The target was a DUF1573 domain-containing protein from Flavobacteriales.

Target sequence: MQEGAAEITFSKHEHDFGTIPEGEKAETVFEFKNTGKSALIITNAKATCGCTVPEWPKEPIAPGESGKISVIFNSKGRPGKNSKTVTLTTNTAKGKESVVIKANVTPKVKPS

Starting nanobody, numbered sequentially along the chain: EVQLVESGGGLVQAGGSLRLSCVASGITISNNVLAWYRQPPGNERDWVATIYRDLTAYADSVKGRFTVSRDNAKNTLYLQMNSLEPEDTATYYCWDYNVKIWGQGTLVTVSS

Predicted starting complex, target first:
């Protein structure tokens, strides 16, 4: 019997850091569960400029099991409203899954 | 009866290469999530590499040196191991996440 596809279900699809001062590195964790019937694999995690994904589970995640994606936003050089997408390459039906971080970055005051 | 049978292990000098095979019978592996694991002497079994269709993932310790692949016509999973180091010494196992079975293992010994 063929098992169904892997599915990834995040506890949150978006994280808003609120207002942070420029230069701060802000971190959040996106928790997820494999809600599908096949093992979930994440082969790449890529973020738009300003974000890094230092860790994601490289080993497959069995059905019913959970995992975490760590995301760090570096606000240096990015004053104002920021909305950044983290894209995972997966074996889910869509092949790519995403979450979003947001922040309003207060600019540093510099003498000029 | 569903079986995975590993072969291709042996004694090899550091810097050498080996190709491991894992032949499946009783199942068709073409759409399954397949992995190689290894168990160094006296240690726990560690994840090495995963393949699903065209998606692959590798443990950091083997990335760039090992290549996982499969031949769907031969129902066989491969692990090409290049630039072997003594730390790669282990019993190597294949694992099928869909049917949740292990092979018997094949021993790889890398001498300095």
């Amino acid at each position: 019997m063929q098992e169904g596809a892997a599915e990834i279900t995040f506890s949150k699809h978006e994280h808003d850091f609120g207002t942070i001062p420029e230069g701060e590195k802000a971190e959040t964790v996106f928790e997820f569960k494999n809600t599908g019937k096949s093992a979930l694999i994440i082969t790449n995690a890529k973020a738009t400029c300003g974000c890094t994904v230092p860790e994601w589970p490289k080993e497959p995640i069995a059905p019913g099991e959970s995992g975490k994606i760590s995301v760090i936003f570096n606000s240096k050089g990015r004053p104002g409203k920021n909305s950044k997408t983290v894209t995972l390459t997966t074996n889910t039906a869509k092949g790519k899954e995403s979450v979003v971080i947001k922040a309003n970055v207060t600019p540093k005051v510099k003498p000029s | 009866e569903v079986q995975l049978v590993e072969s291709g292990g042996g004694l090899v000098q550091a810097g050498g290469s080996l190709r491991l095979s894992c032949v499946a019978s009783g199942i068709t592996i073409s759409n399954n999530v397949l992995a190689w694991y290894r168990q160094p002497p006296g240690n726990e079994r560690d994840w090495v590499a995963t393949i699903y269709r065209d998606l692959t993932a590798y443990a950091d310790s083997v990335k760039g040196r090992f290549t996982v692949s499969r031949d769907n016509a031969k129902n066989t999973l491969y692990l090409q191991m290049n630039s072997l180091e003594p730390e790669d010494t282990a019993t190597y196992y294949c694992w099928d996440y869909n049917v949740k079975i292990w092979g018997q293992g094949t021993l790889v010994t890398v001498s300095s």

Every structure and outcome described here was computed, and none was measured.

The first trial combined Y52F and L55K in the binder's CDR2 loop, where Y52 lay against target I41 and N91, and L55 against target T43 and N91. The pair ranked far worse than the starting design, which remained the template, the design on which further substitutions were made. The variant could not be placed reliably on the target. A charge in place of leucine may have been costly to bury, but its effect could not be separated from the loss of the tyrosine hydroxyl.

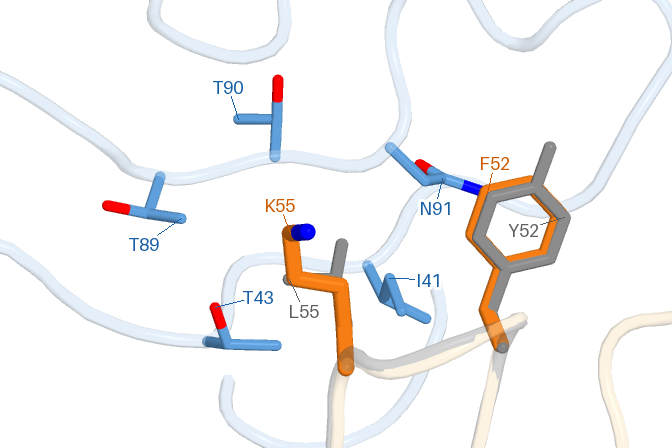
Y52F and L55K laid onto the template's pose near target I41, T43 and N91, with old side chains gray, new ones orange and target residues blue. Only one of the repeated predictions is pictured each time, with dashes for its possible hydrogen bonds; only those that persist from model to model count as bonds in the text.

Trial 2 made the substitution Y97L in CDR3, where the tyrosine rested on target A39 and P60. The calculation disfavored it, and no dependable binding geometry emerged. Aromatic rings often stack well against proline, and leucine, although hydrophobic, probably lacked the broad, flat face that suited this patch.

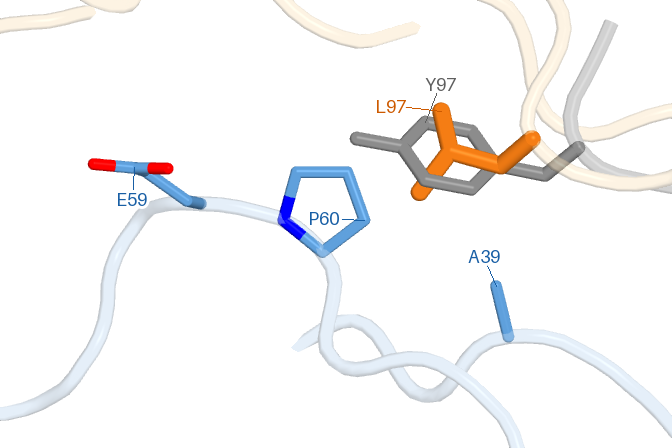
Binder substitution Y97L beside target A39, E59 and P60.

In trial 3, Y97Q exchanged the same ring over target A39 and P60 for a flexible amide. This variant ranked worse than the template. Its placement was uncertain, but a polar group would be expected to gain little from these nonpolar side chains in return for shedding water.

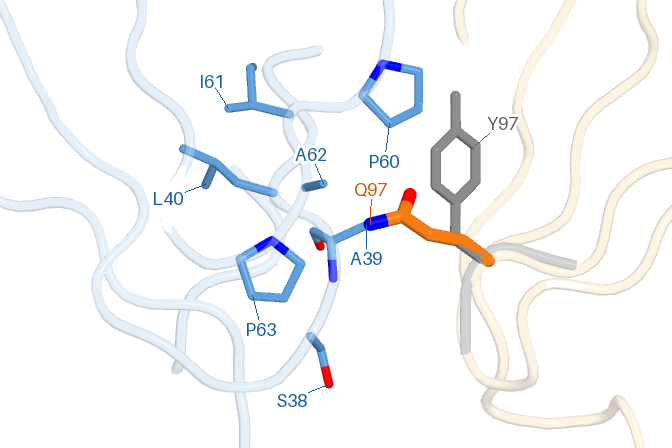
Y97Q laid onto the template's pose, near target A39, P60 and A62.

Trial 4 introduced L55M at the CDR2 leucine that touched target T43 and N91. The design ranked better and became the template. Methionine kept both neighbors and also reached target T90. Its longer, unbranched side chain probably followed the strand surface more closely while remaining uncharged.

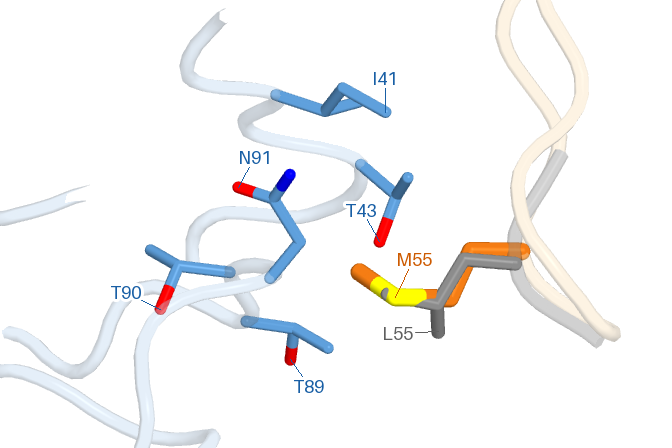
Binder substitution L55M with target T43, T90 and N91.

With M55 in place, trial 5 tested Y52L, removing the ring that met target I41 and N91. The ranking was essentially unchanged, and the template kept its tyrosine. Leucine contacted the same target residues, which suggested that nonpolar bulk of sufficient reach could serve here without a ring or a hydroxyl.

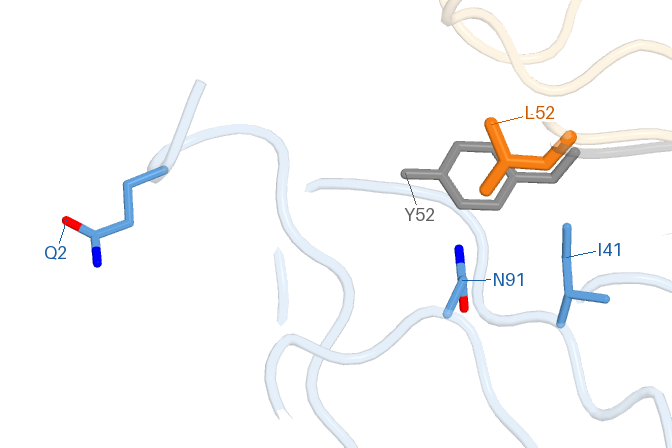
Binder substitution Y52L near target I41 and N91.

Trial 6 paired Y58L with Y97Q. Binder Y58 only grazed target K58, whereas Y97 covered target A39 and P60. The calculation strongly disfavored the combination and gave it no trustworthy orientation. Y97Q had already been unfavorable alone. The larger setback might have reflected an added cost of Y58L, although the template had also changed in the meantime.

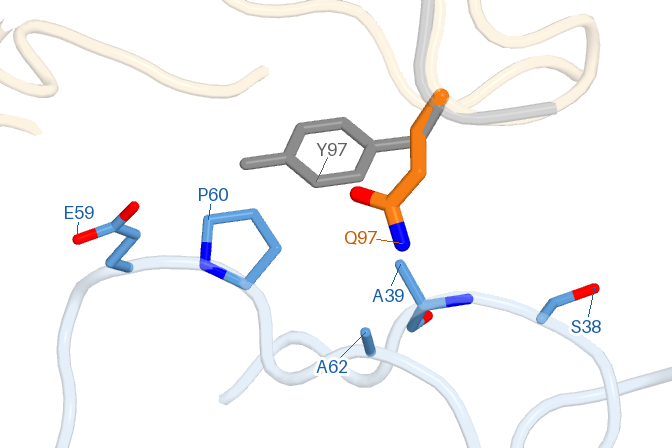
Y97Q from the paired variant, laid onto the template's pose near target A39, E59 and P60.

R53N and Y97L came together in trial 7, one at a CDR2 arginine with no lasting target contact, the other at the ring on target A39 and P60. The variant ranked far worse, with its position on the target unresolved. Loss of the ring probably contributed, as in trial 2. The contacts offered no explanation for any further cost of replacing the arginine.

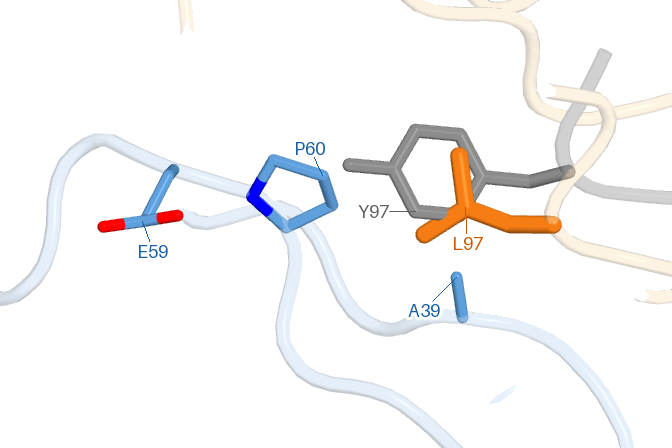
Y97L from the paired variant, with target A39, E59 and P60.

Trial 8 used Y97H to put a smaller, more polar ring where tyrosine met target A39 and P60. It was disfavored relative to the template. Histidine still touched both residues, but elsewhere the hydrogen bond from binder framework Y37 to target E59 disappeared. The smaller ring may have seated this target loop differently, so that keeping the local contacts was not enough to preserve the interface around them.

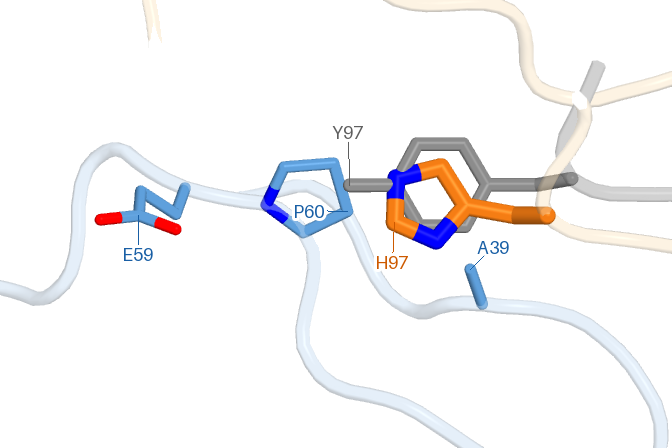
Binder substitution Y97H next to target A39, E59 and P60.

In trial 9, Y52H and M55T made CDR2 more polar. Y52 had lain against target I41 and N91, and M55 across target T43, T90 and N91. The result ranked worse. H52 formed a hydrogen bond to target N91, while T55 touched only target I41 and gave up the methionine's partners. The new bond apparently did not repay the lost packing, though the cost could not be divided between the substitutions.

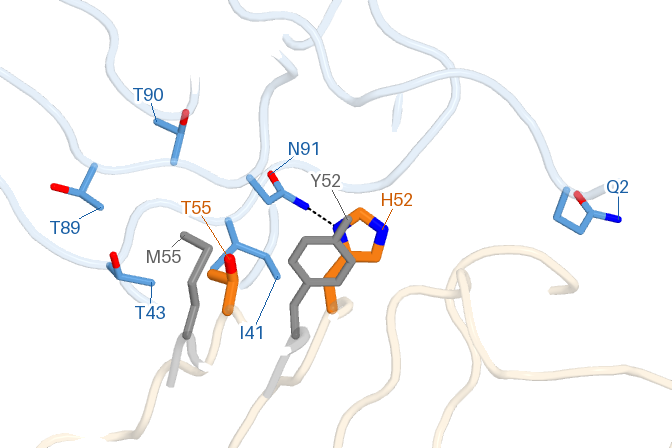
Y52H and M55T among target I41, T43, T90 and N91.

Trial 10 joined N32H in CDR1 to A57P in CDR2. N32 had no persistent partner on the target, and A57 only brushed target K58. The calculation favored this design, and both substitutions entered the template. H32 likewise made no steady contact, but P57 settled against target I41. Proline may have added nonpolar contact while stiffening the backbone, although an indirect contribution from H32 could not be excluded.

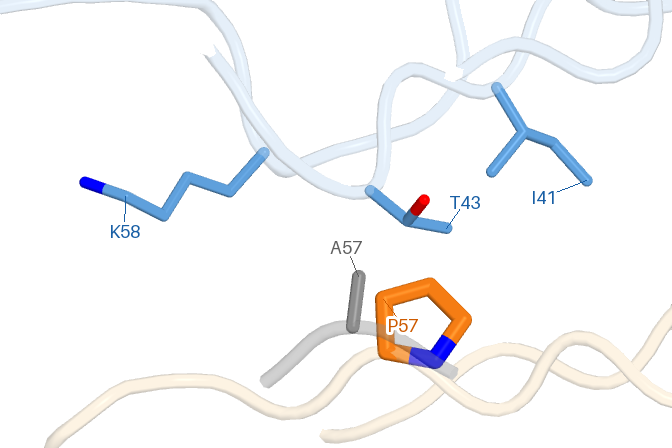
Binder substitution A57P with target I41, T43 and K58.

Trial 11 altered adjacent CDR3 residues with Y97W and N98D. The tyrosine sat on target A39 and P60, and the asparagine touched target E3. The variant ranked about level with the template and was not carried forward. Tryptophan retained the tyrosine's partners and extended to target A62, whereas D98 had no stable contact, possibly because target E3 repelled it. A large aromatic ring thus seemed acceptable at position 97, though a gain from one substitution could have masked a loss from the other.

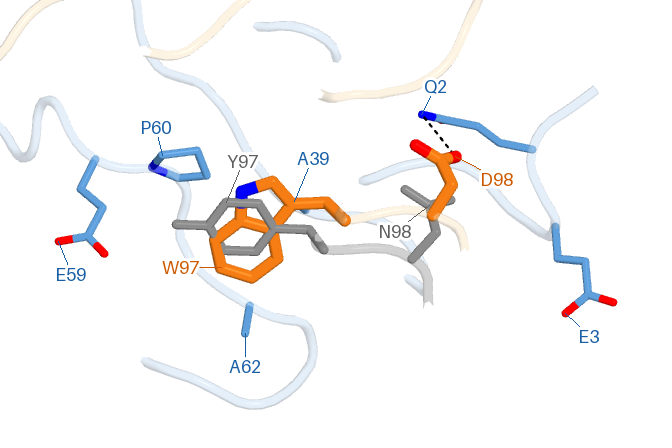
Y97W and N98D with target E3, A39, P60 and A62.

Trial 12 made N31D and V33I in CDR1, where N31 had no regular contact with the target and V33 leaned on target A39 and I41. The pair ranked better, giving a new template. I33 kept the valine's partners and D31 gained none. Binder Y37 lost its packing against target E59, although their hydrogen bond was present in the resulting design. Isoleucine's extra carbon may have filled the space more snugly, but the contacts did not establish which substitution was responsible.

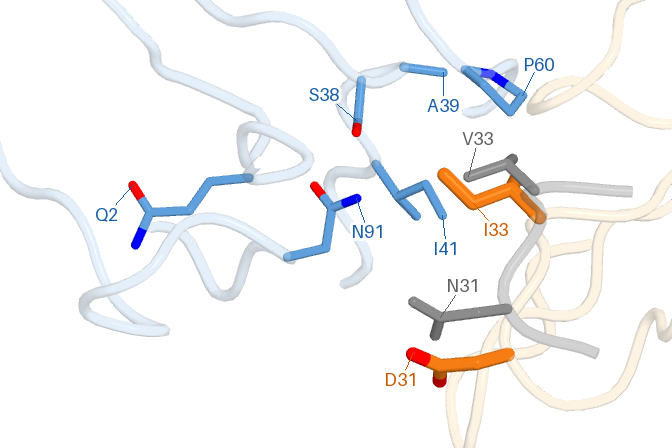
N31D and V33I with target A39, I41 and P60.

In trial 13, T50L accompanied M55T. In this template T50 touched target P60, and M55 spanned target I41, T43, T90 and N91. The variant was heavily disfavored, and no reliable arrangement of the complex was found. Leucine may have crowded the target proline, while threonine probably lacked methionine's reach, as it had appeared to in trial 9.

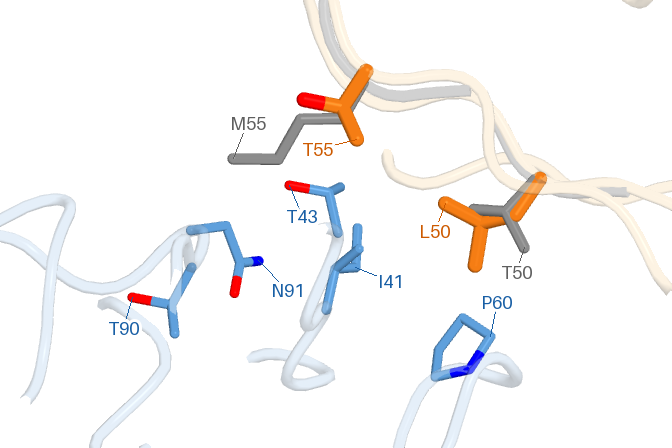
T50L and M55T laid onto the template's pose, near target I41, T43, P60, T90 and N91.

Trial 14 combined I33V, restoring the original residue beside target A39 and I41, with Y97E at the ring over target A39 and P60. It ranked far below the template. The complex was too uncertain for its contacts to be read. Valine had been compatible with the interface in earlier templates, so a carboxylate facing a nonpolar patch was the likelier difficulty, though it was not tested alone.

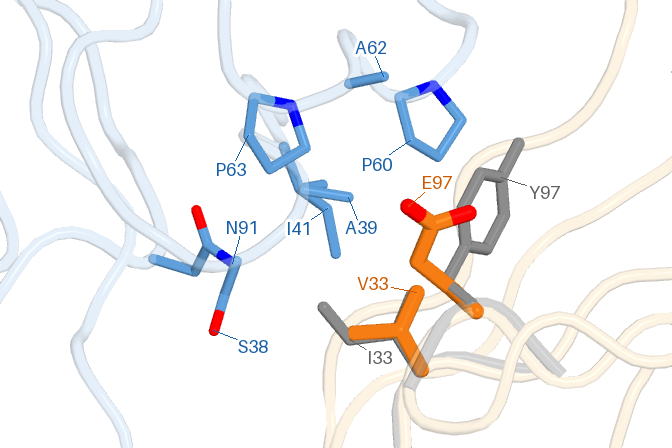
I33V and Y97E laid onto the template's pose, near target A39, I41 and P60.

Trial 15 made the single substitution T50I at the binder threonine adjoining target P60. The calculation disfavored it by a wide margin and left the binder's placement in doubt. Isoleucine shares threonine's branching but carries an ethyl group in place of the hydroxyl. Together with the variant containing T50L, this suggested that the site had little spare room, or that the hydroxyl had a role the target contacts did not reveal.

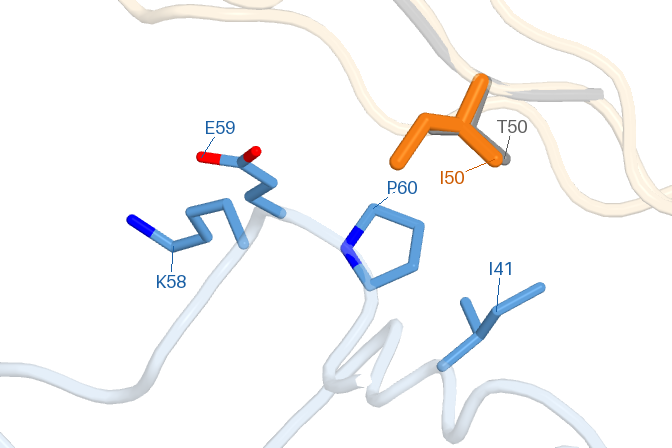
T50I laid onto the template's pose, near target I41, K58, E59 and P60.

Y52V, in trial 16, shortened the side chain that lay against target I41 and N91. The design ranked far worse, with no well-defined binding mode. Since leucine had been tolerated here on an earlier template, hydrophobic character alone seemed insufficient. Valine, short and branched close to the backbone, probably could not reach the surface that tyrosine and leucine covered.

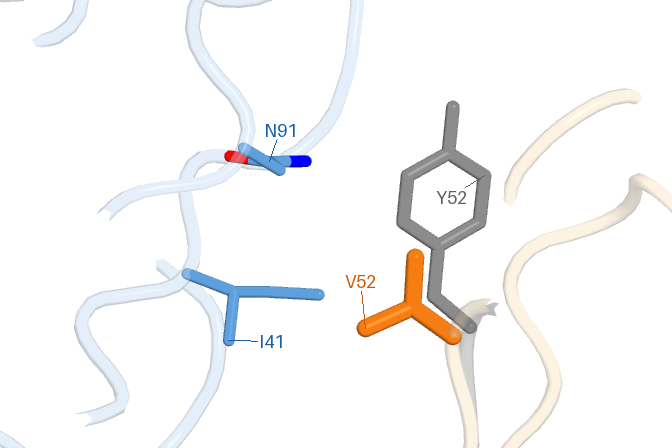
Binder substitution Y52V beside target I41 and N91.

Trial 17 introduced Y52R and Y97R, replacing the tyrosine on target I41 and N91 and the one on target A39 and P60. The pair was strongly disfavored, and the template stood. No credible placement was obtained. Arginine had ample length, but burying its charge against largely nonpolar surfaces was probably costly at one or both sites.

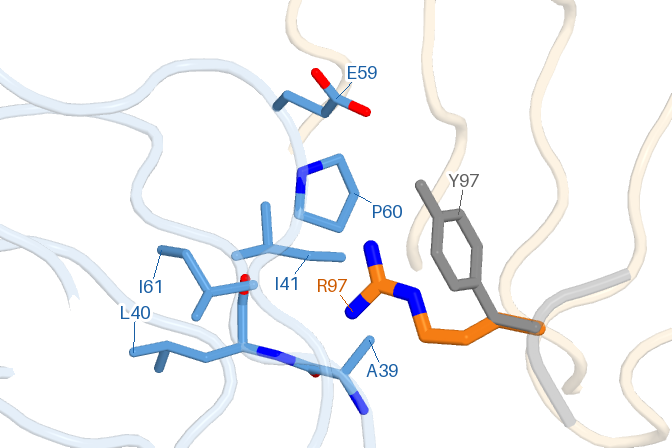
Y97R from the paired variant, laid onto the template's pose near target A39, E59 and P60.

The best design overall was the template established in trial 12, carrying N31D, N32H, V33I, L55M and A57P. It ranked far better than the starting nanobody, and its interface was predicted with moderate confidence.

Final sequence: EVQLVESGGGLVQAGGSLRLSCVASGITISDHILAWYRQPPGNERDWVATIYRDMTPYADSVKGRFTVSRDNAKNTLYLQMNSLEPEDTATYYCWDYNVKIWGQGTLVTVSS

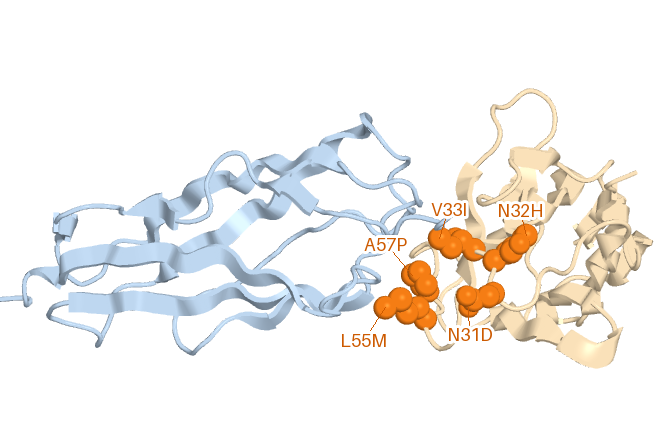
The whole final complex, with the target pale blue, the binder pale orange and the side chains that differ from the start as orange spheres.

For this target, the predictions favored close-fitting, uncharged side chains over the loop residues A39, I41 and P60, with coverage extending to N91 and the strand residues T43 and T90. Binder position 97 did best with a large aromatic ring against target A39 and P60, meaning tyrosine or possibly tryptophan. Position 52 appeared to need reach toward target I41 and N91, which either tyrosine or leucine supplied. At position 55 the preference was for long, flexible methionine, and at position 50 for small threonine. Isoleucine at 33 and proline at 57 both met target I41 and belonged to favored designs, although each arrived with a second substitution. In the binder framework, W47 lay along target K58, E59 and P60, and Y37 formed a hydrogen bond to target E59; neither binder residue was varied.

The predictions argued against smaller or nonaromatic residues at binder position 97, a side chain as short as valine at 52, and larger aliphatic residues at 50. Designs with threonine at 55, or with a charge at 52, 55 or 97, were also disfavored, though that evidence came only from paired substitutions. The favored designs kept the existing aromatic contacts and added modest nonpolar contact around them.